Student: An aspartate on a helix lies at the heart of this site on an M67 family metallopeptidase from Acidimicrobiales.

The target sequence is: MLHLDPAARDLLVAHALGGYPDEACGLLGGRVLEGLDPDGLPRATVEAFVPTRNHDASSRTYTIGPEGFLAADRQLDPLGLDQVGVAHSHTHSEAWPSETDVDKADNPLLEGWHYVIVSLRDPSPVLRSFLLAGRRVREEEVVLGRSGA

The starting nanobody is: QVQLVESGGSLVQPGGSLRLSCAASGRNISRYDMGWFRQAPGKEREFVAAIDHSGDSTNYADSAKGRFTLSRDNTKNTVYLQMNSLKPDDTAVYYCAALFSFTVVPPAEYYAYWGQGTQVTVSS

Predicted starting complex, target first:
């Protein structure tokens, strides 16, 4: 379950729209919460969104460079927030992780990360969130509002 | 706030050994690549060694290869630089640095967190 702050959501969507027709990406700042949600999934907050440059400059893929990770640490550390995941946009497909997205997430370093996808395929952006541990796609509930509720 | 604190810097004779430690607090460094840099008086800061988040991959400057060994203990949130066969040219302030894990050792400007440094002096 992901508790998504509306301001972070709005920044993410604006960043996604600004990157069209290329995929946009950025890092999610928040906190890992104790316990599991009703579906047995990890719980986290997203209290900040850190926009990053897509080094691929592509409508199909994204890569975050070292300047993006540095910017995230510099923004999040003073707020007492951790990097809890990544967000990117799909410009021509639904908000569902591609095989490439699953491959990128297949990394022990990224264990427990939350993967937010914003689809711009339809006139209204669609935001969904996933856990990709063990190469399994598990969609989680996104709750808009203040963290920890 | 992430803090890195170096220790173990000392005065040693040429050919001696030292072990530097870098203790992290405020965040678990298990997702972070760690590096050691050094700066001698009147010189630019230079890369010494880096170790990836898992400890499986290490990179050494040519001046350190064969003499220095970098290791990490994620359970103690600490990184170690074992320095053997020390030379007067190794005299410097040694800095520990961290960045979120990345597969290429980037320039020093991409390291998000830096320690205060520990002085190593090699003289007879």
């Amino acid at each position: 379950m992901l508790h998504l702050d509306p301001a972070a959501r709005d920044l993410l969507v604006a960043h996604a729209l600004g990157g069209y027709p290329d995929e946009a990406c950025g890092l999610l700042g928040g906190r890992v919460l104790e316990g599991l949600d009703p579906d047995g999934l990890p719980r986290a907050t997203v209290e900040a969104f850190v926009p990053t440059r897509n080094h691929d400059a592509s409508s199909r893929t994204y890569t975050i460079g070292p300047e993006g990770f540095l910017a995230a640490d510099r923004q999040l550390d003073p707020l007492g927030l951790d990097q809890v995941g990544v967000a990117h946009s799909h410009t021509h497909s639904e908000a569902w992780p591609s095989e490439t997205d699953v491959d990128k997430a297949d990394n022990p370093l990224l264990e427990g990360w939350h993967y937010v996808i914003v689809s711009l395929r339809d006139p209204s952006p669609v935001l969904r969130s996933f856990l990709l541990a063990g190469r399994r796609v598990r969609e989680e509930e996104v709750v808009l509002g203040r963290s920890g509720a | 706030q992430v803090q890195l604190v170096e220790s173990g810097g000392s005065l040693v004779q040429p050919g001696g050994s030292l072990r530097l430690s870098c203790a992290a607090s405020g965040r678990n460094i298990s997702r972070y690549d760690m590096g050691w840099f050094r700066q001698a008086p009147g010189k630019e800061r230079e890369f010494v060694a880096a170790i990836d988040h898992s400890g499986d991959s290490t990179n050494y400057a040519d001046s350190a290869k064969g003499r220095f060994t970098l290791s990490r203990d994620n359970t103690k949130n600490t990184v170690y630089l074992q320095m053997n066969s020390l030379k007067p040219d190794d005299t410097a302030v040694y800095y520990c640095a961290a960045l979120f894990s990345f597969t290429v050792v980037p320039p020093a400007e991409y390291y998000a967190y830096w320690g205060q440094g520990t002085q190593v002096t090699v003289s007879s």

How does the binder meet that aspartate?

Tutor: All the structures and binding outcomes here are computed, not measured. Numbering runs sequentially along each chain, without an antibody scheme.

The aspartate is target Asp73, and binder Tyr32 and Tyr113 hydrogen-bond to it. Binder Arg27 forms salt bridges with it and with target Asp77 and Asp82, while binder Arg31 bonds to the target's backbone at Leu109 and Glu111. In CDR3, Phe100 rests against target Phe69, Gln83 and Trp113, and the binder's Phe102 touches target Pro66.

Student: Binder Tyr110, in CDR3, lies against Pro66 and Glu67 of the target helix. If I order Y110H, should I expect better or worse binding than at the start?

Tutor: Far worse; predicted binding drops sharply, and the starting design remains the running best. The variant has no reliable pose from which to read contacts. Histidine is smaller and more polar than tyrosine, so it may cover the proline poorly.

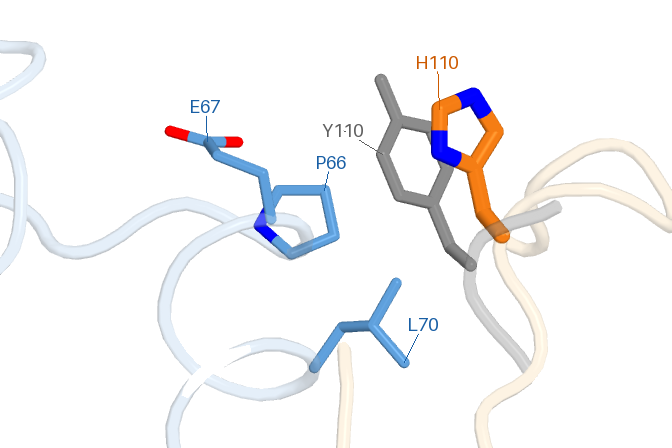
Y110H laid onto the earlier pose, with the old side chain gray, the new one orange, and target Pro66, Glu67 and Leu70 blue. Only one of the repeated predictions is pictured each time, with dashes for its possible hydrogen bonds; the text follows the consensus of the predictions, so the two can differ.

Student: Val105 in CDR3 has no lasting contact with the target. Tell me plainly whether V105T helps or harms.

Tutor: It helps in the prediction, and this design becomes the running best. Thr105 makes no lasting contact either, so the contacts don't explain the gain. Threonine keeps valine's branched shape and adds a hydroxyl, which might suit the loop or its exposure to water.

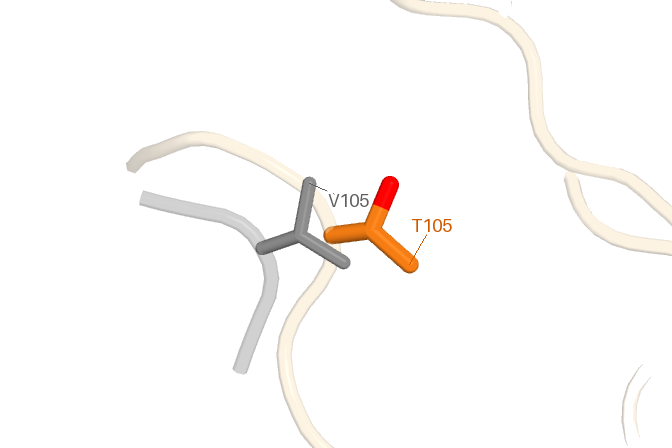
V105T, with no target residue near enough to draw.

Student: In CDR3, Phe100 touches target Phe69, Gln83 and Trp113, Ser101 touches target Leu109, and Ala112 touches target Asp73. What happens if we go with F100Y+S101Y+A112Y?

Tutor: Predicted binding gets much weaker, so none of these is kept. No trustworthy arrangement of the complex emerges. Two small residues become bulky, and a hydroxyl is added beside the target's aromatic rings. Crowding is plausible, but no single substitution can be blamed.

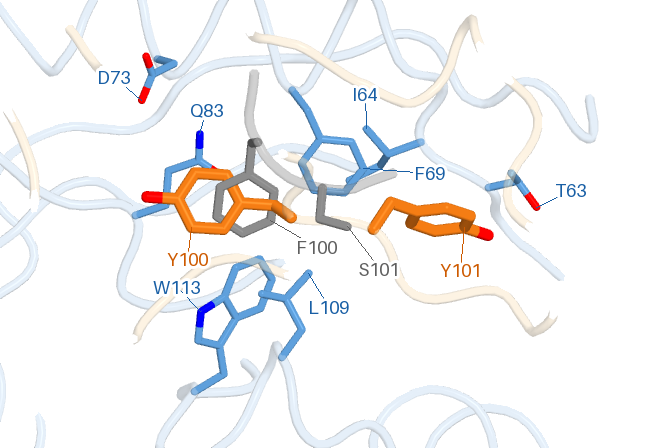
F100Y and S101Y near target Phe69, Asp73, Gln83, Leu109 and Trp113.

Student: Ile29 in CDR1 makes no persistent target contact. Evaluate I29L: better binder, worse binder, or equivalent?

Tutor: A better predicted binder, so I29L joins V105T in the running best. Leu29 also has no persistent contact. Elsewhere, binder Pro106 now meets target Pro66, and binder Arg31 loses its hydrogen bond to the backbone of target Leu109. The different branching may shift how the loops sit.

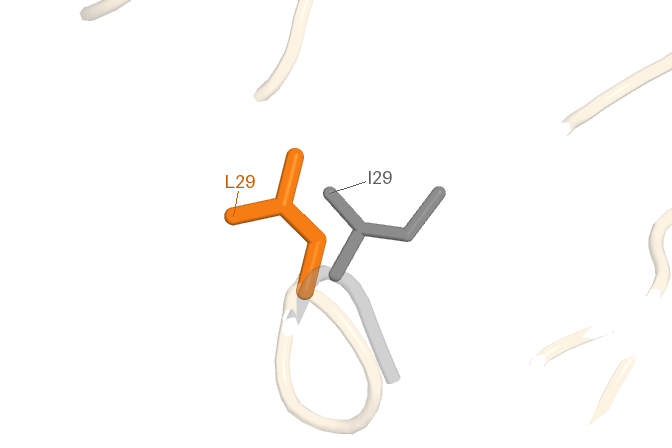
I29L, with no target residue within drawing range.

Student: Asn28 in CDR1 and Thr103 in CDR3 have no regular target partners, while binder Tyr110 leans on target Pro66 and Glu67. Is N28T+T103D+Y110F a better or worse one to order than the running best?

Tutor: Far worse; computed binding drops steeply, and the running best stands. The binder cannot be placed with confidence. The design alters CDR1, adds a negative charge and removes a hydroxyl all at once, so the cause is unresolved.

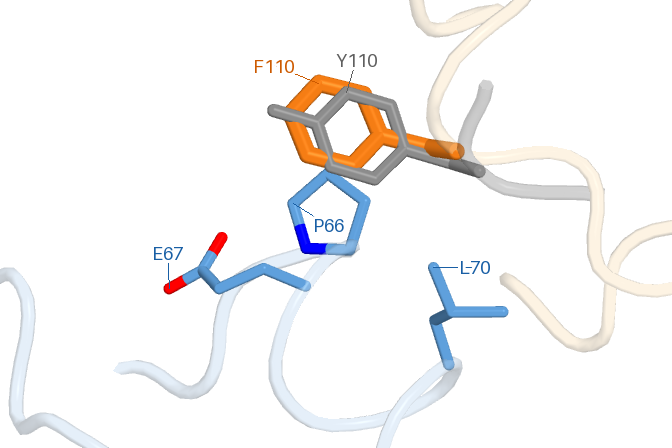
The Y110F substitution of this design, beside target Pro66, Glu67 and Leu70.

Student: Then take Y110F alone, at that same contact with target Pro66 and Glu67. Does it help or harm?

Tutor: It harms predicted binding and is not carried forward. Phe110 keeps both partners. Binder Phe102 gains contact with target Leu109 and Leu110, but binder Gln1 leaves target Pro78 and binder Ser101 leaves target Leu109. In this sequence, losing the hydroxyl may change how the binder seats itself.

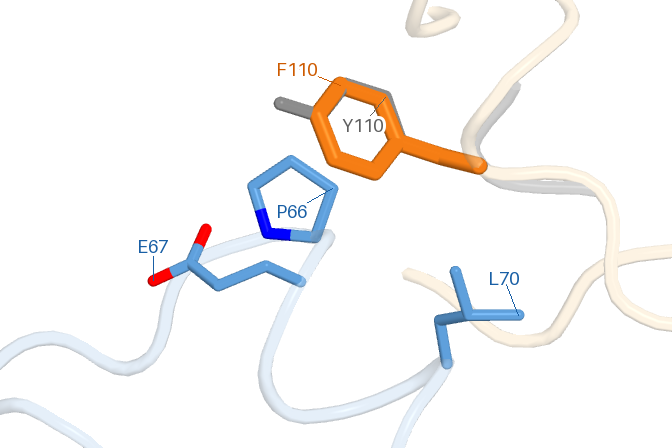
Y110F with target Pro66, Glu67 and Leu70.

Student: Binder Val104, like its neighbor Thr103, has no stable target contact. What happens with T103D+V104I+Y110F, which again changes the ring on target Pro66 and Glu67?

Tutor: Nothing really; predicted binding is roughly unchanged, and the running best stays. Asp103 and Ile104 find no stable partners, Phe110 keeps the tyrosine's, and binder Arg31 regains its bond to the backbone of target Leu109. Together, T103D and V104I appear to offset Y110F. Evidently T103D+Y110F need not bring a large loss.

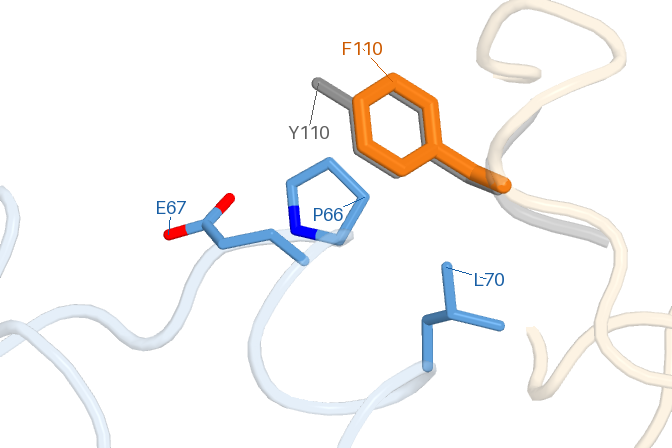
The Y110F part of T103D+V104I+Y110F, with target Pro66, Glu67 and Leu70.

Student: Leu99 in CDR3 doesn't consistently touch the target. How do you rate L99I: better, worse or equivalent?

Tutor: A worse binder by prediction, so the running best keeps Leu99. Ile99 has no consistent contact either, and the contacts offer no explanation. Branching closer to the backbone might, in these surroundings, affect the placement of the adjacent Phe100.

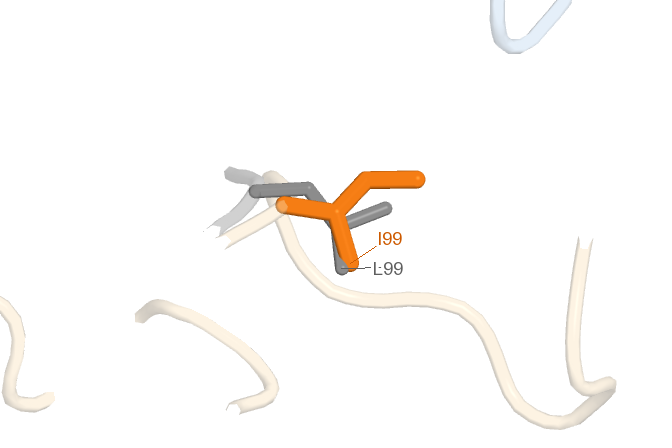
L99I, with no target residue close enough to show.

Student: Back to binder Tyr110, against target Pro66 and Glu67. I'm considering ordering Y110E. Does it bind better or worse than the running best?

Tutor: Far worse; expected binding falls heavily, and tyrosine stays. There is no dependable pose. Glutamate removes the ring and would put a negative charge near target Glu67, so lost packing and repulsion are both likely reasons.

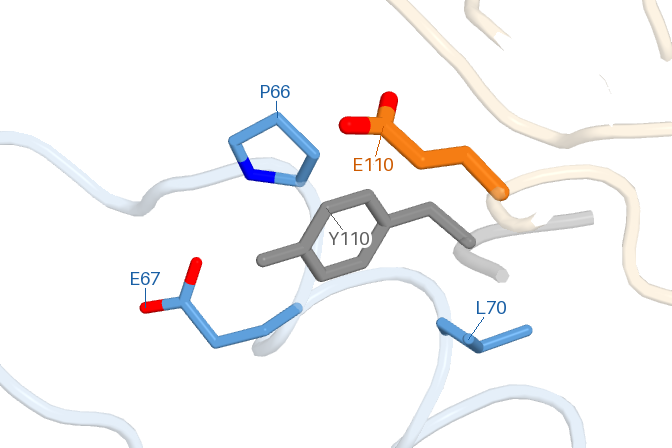
Y110E alongside target Pro66, Glu67 and Leu70.

Student: Asn28 and Asp33 in CDR1 and Leu99 in CDR3 all lack sustained target contact. Plainly, does N28T+D33L+L99I help or harm?

Tutor: It helps predicted binding, and all three enter the running best alongside I29L and V105T. The new residues also lack sustained contact, but the interface shifts. Binder Phe102 gains target Leu109 and Leu110, and binder Arg31 trades packing against target Leu109 for a hydrogen bond to its backbone. Binder Arg27 loses its bond to the backbone of target Leu81, and binder Phe100 loses target Gln83.

The loops may be repacking against each other. L99I is unfavorable alone, so context seems to matter, but neither N28T nor D33L is isolated, and the credit belongs to the set.

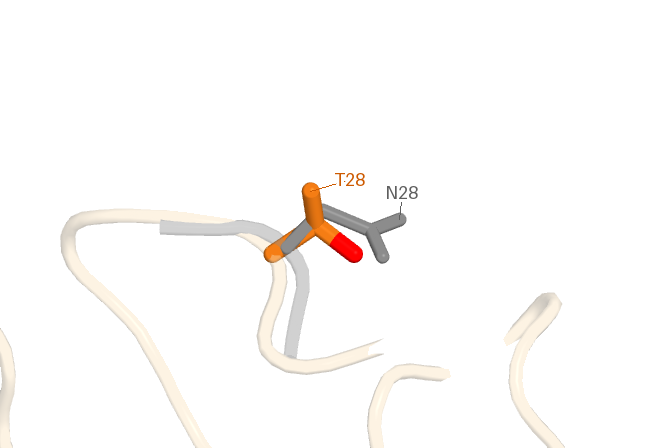
The N28T substitution of this design, with no target residue near enough to draw.

Student: In this running best, binder Tyr110 still rests on target Pro66 and Glu67. What happens with Y110F now?

Tutor: Very little; modelled binding is about the same, and Tyr110 is retained. Phe110 touches the same target residues. That suggests the ring does most of the work, while the hydroxyl's value depends on the rest of the binder.

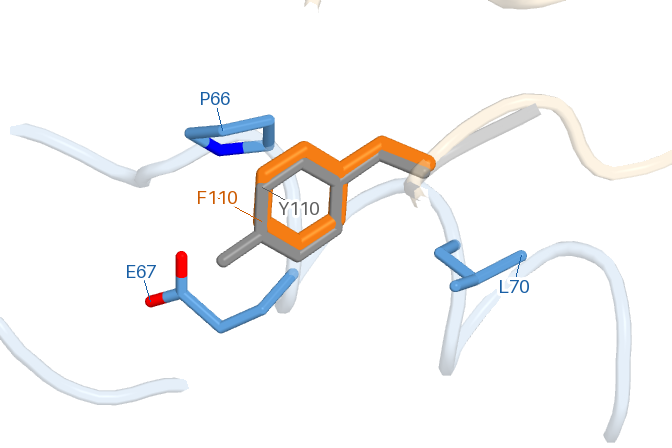
Y110F next to target Pro66, Glu67 and Leu70.

Student: Binder Thr103 still has no regular partner on the target. Evaluate T103D by itself.

Tutor: Equivalent in the prediction, so the running best is unchanged. Asp103 gains no regular partner. Its charge is probably tolerated because it stays away from the target's acidic residues.

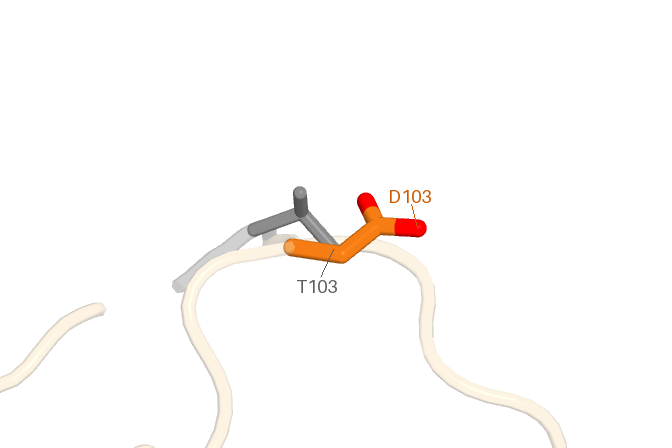
T103D, with no target residue within drawing range.

Student: Y110W puts a larger ring where binder Tyr110 meets target Pro66 and Glu67. Would I be ordering a better or a worse binder?

Tutor: Worse; predicted binding drops, and the substitution is left out. Trp110 keeps those contacts and also reaches target Leu70. Touching more of the helix doesn't ensure a better fit, and the double ring may be awkward to accommodate.

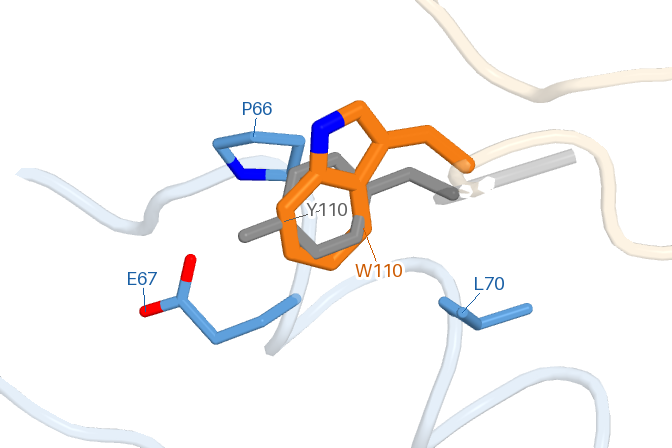
Y110W with target Pro66, Glu67 and Leu70.

Student: Binder Phe100 now sits against target Phe69 and Trp113. Does F100P help or harm?

Tutor: It harms predicted binding severely, so Phe100 stays. The complex has no convincing pose. Proline removes the aromatic surface and restricts the backbone, and either change could disrupt the fit of CDR3.

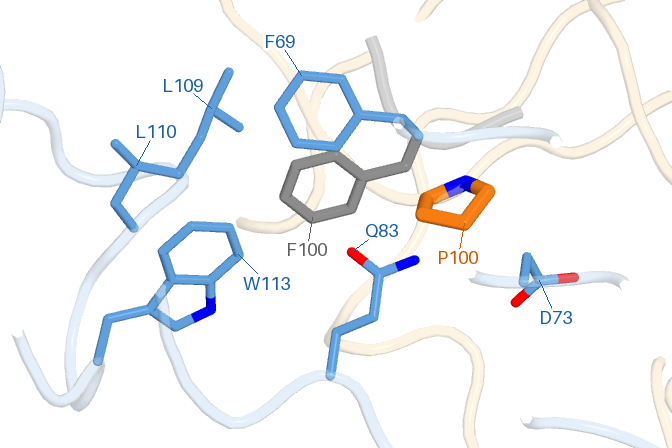
F100P among target Phe69, Asp73, Gln83, Leu109, Leu110 and Trp113.

Student: Binder Ser101 only grazes target Leu109, binder Phe102 lies against target Phe69, Leu109 and Leu110, and binder Ala112 meets target Asp73. What happens with S101N+F102R+A112L?

Tutor: Computed binding gets much weaker, and the running best holds. The placement is too uncertain to give new contacts. Arginine would bring charge into a hydrophobic patch, and leucine could crowd target Asp73, but the effects of the three substitutions can't be separated.

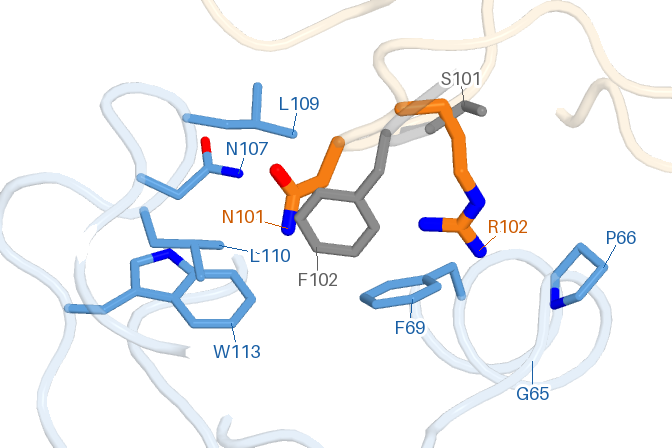
F102R and S101N laid onto the earlier pose, near target Pro66, Phe69, Leu109, Leu110 and Trp113.

Student: Which design is best overall?

Tutor: The one carrying N28T+I29L+D33L+L99I+V105T. Its predicted binding is far better than the start's, and its interface is modelled with confidence.

Its sequence is: QVQLVESGGSLVQPGGSLRLSCAASGRTLSRYLMGWFRQAPGKEREFVAAIDHSGDSTNYADSAKGRFTLSRDNTKNTVYLQMNSLKPDDTAVYYCAAIFSFTVTPPAEYYAYWGQGTQVTVSS

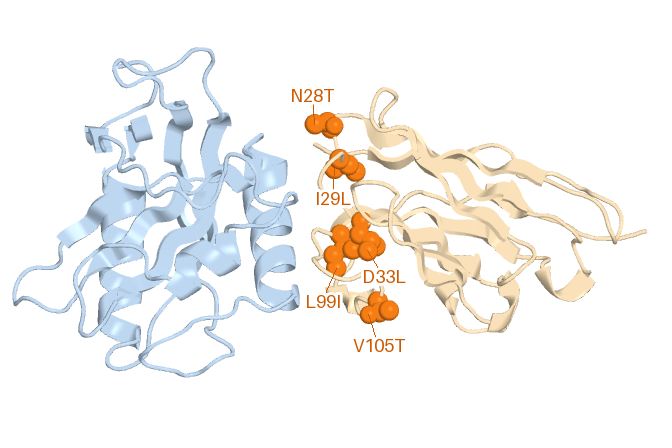
The whole final complex, with the target pale blue, the binder pale orange, and side chains that differ from the start as orange spheres.

Student: So what does this target want from a binder?

Tutor: The predictions favor positive charge and hydrogen-bond donors facing its acidic stretch. In the final model, binder Arg27 pairs with target Asp77 and Asp82, binder Tyr32 and Tyr113 bond to target Asp73, and the binder's N-terminus meets target Asp77 and Pro78. At the target loop, binder Arg31 bonds to the backbone and binder His53 touches target Leu109. None of these binder positions is varied, so their roles rest on the modelled contacts alone.

For the hydrophobic surface, the predictions favor keeping binder Phe100 against target Phe69 and Trp113, and binder Phe102 against target Phe69, Leu109 and Leu110. Binder position 110 suits a single six-membered ring, most dependably tyrosine, with phenylalanine tolerated in some sequences.

They disfavor histidine, glutamate or tryptophan at binder position 110, and proline at 100. Bulk at 101 or 112 and charge at 102 look risky, though that evidence comes only from combined substitutions. Every retained substitution lies at a position without lasting target contact, so the predictions favor preserving the contact residues and adjusting the loop positions around them.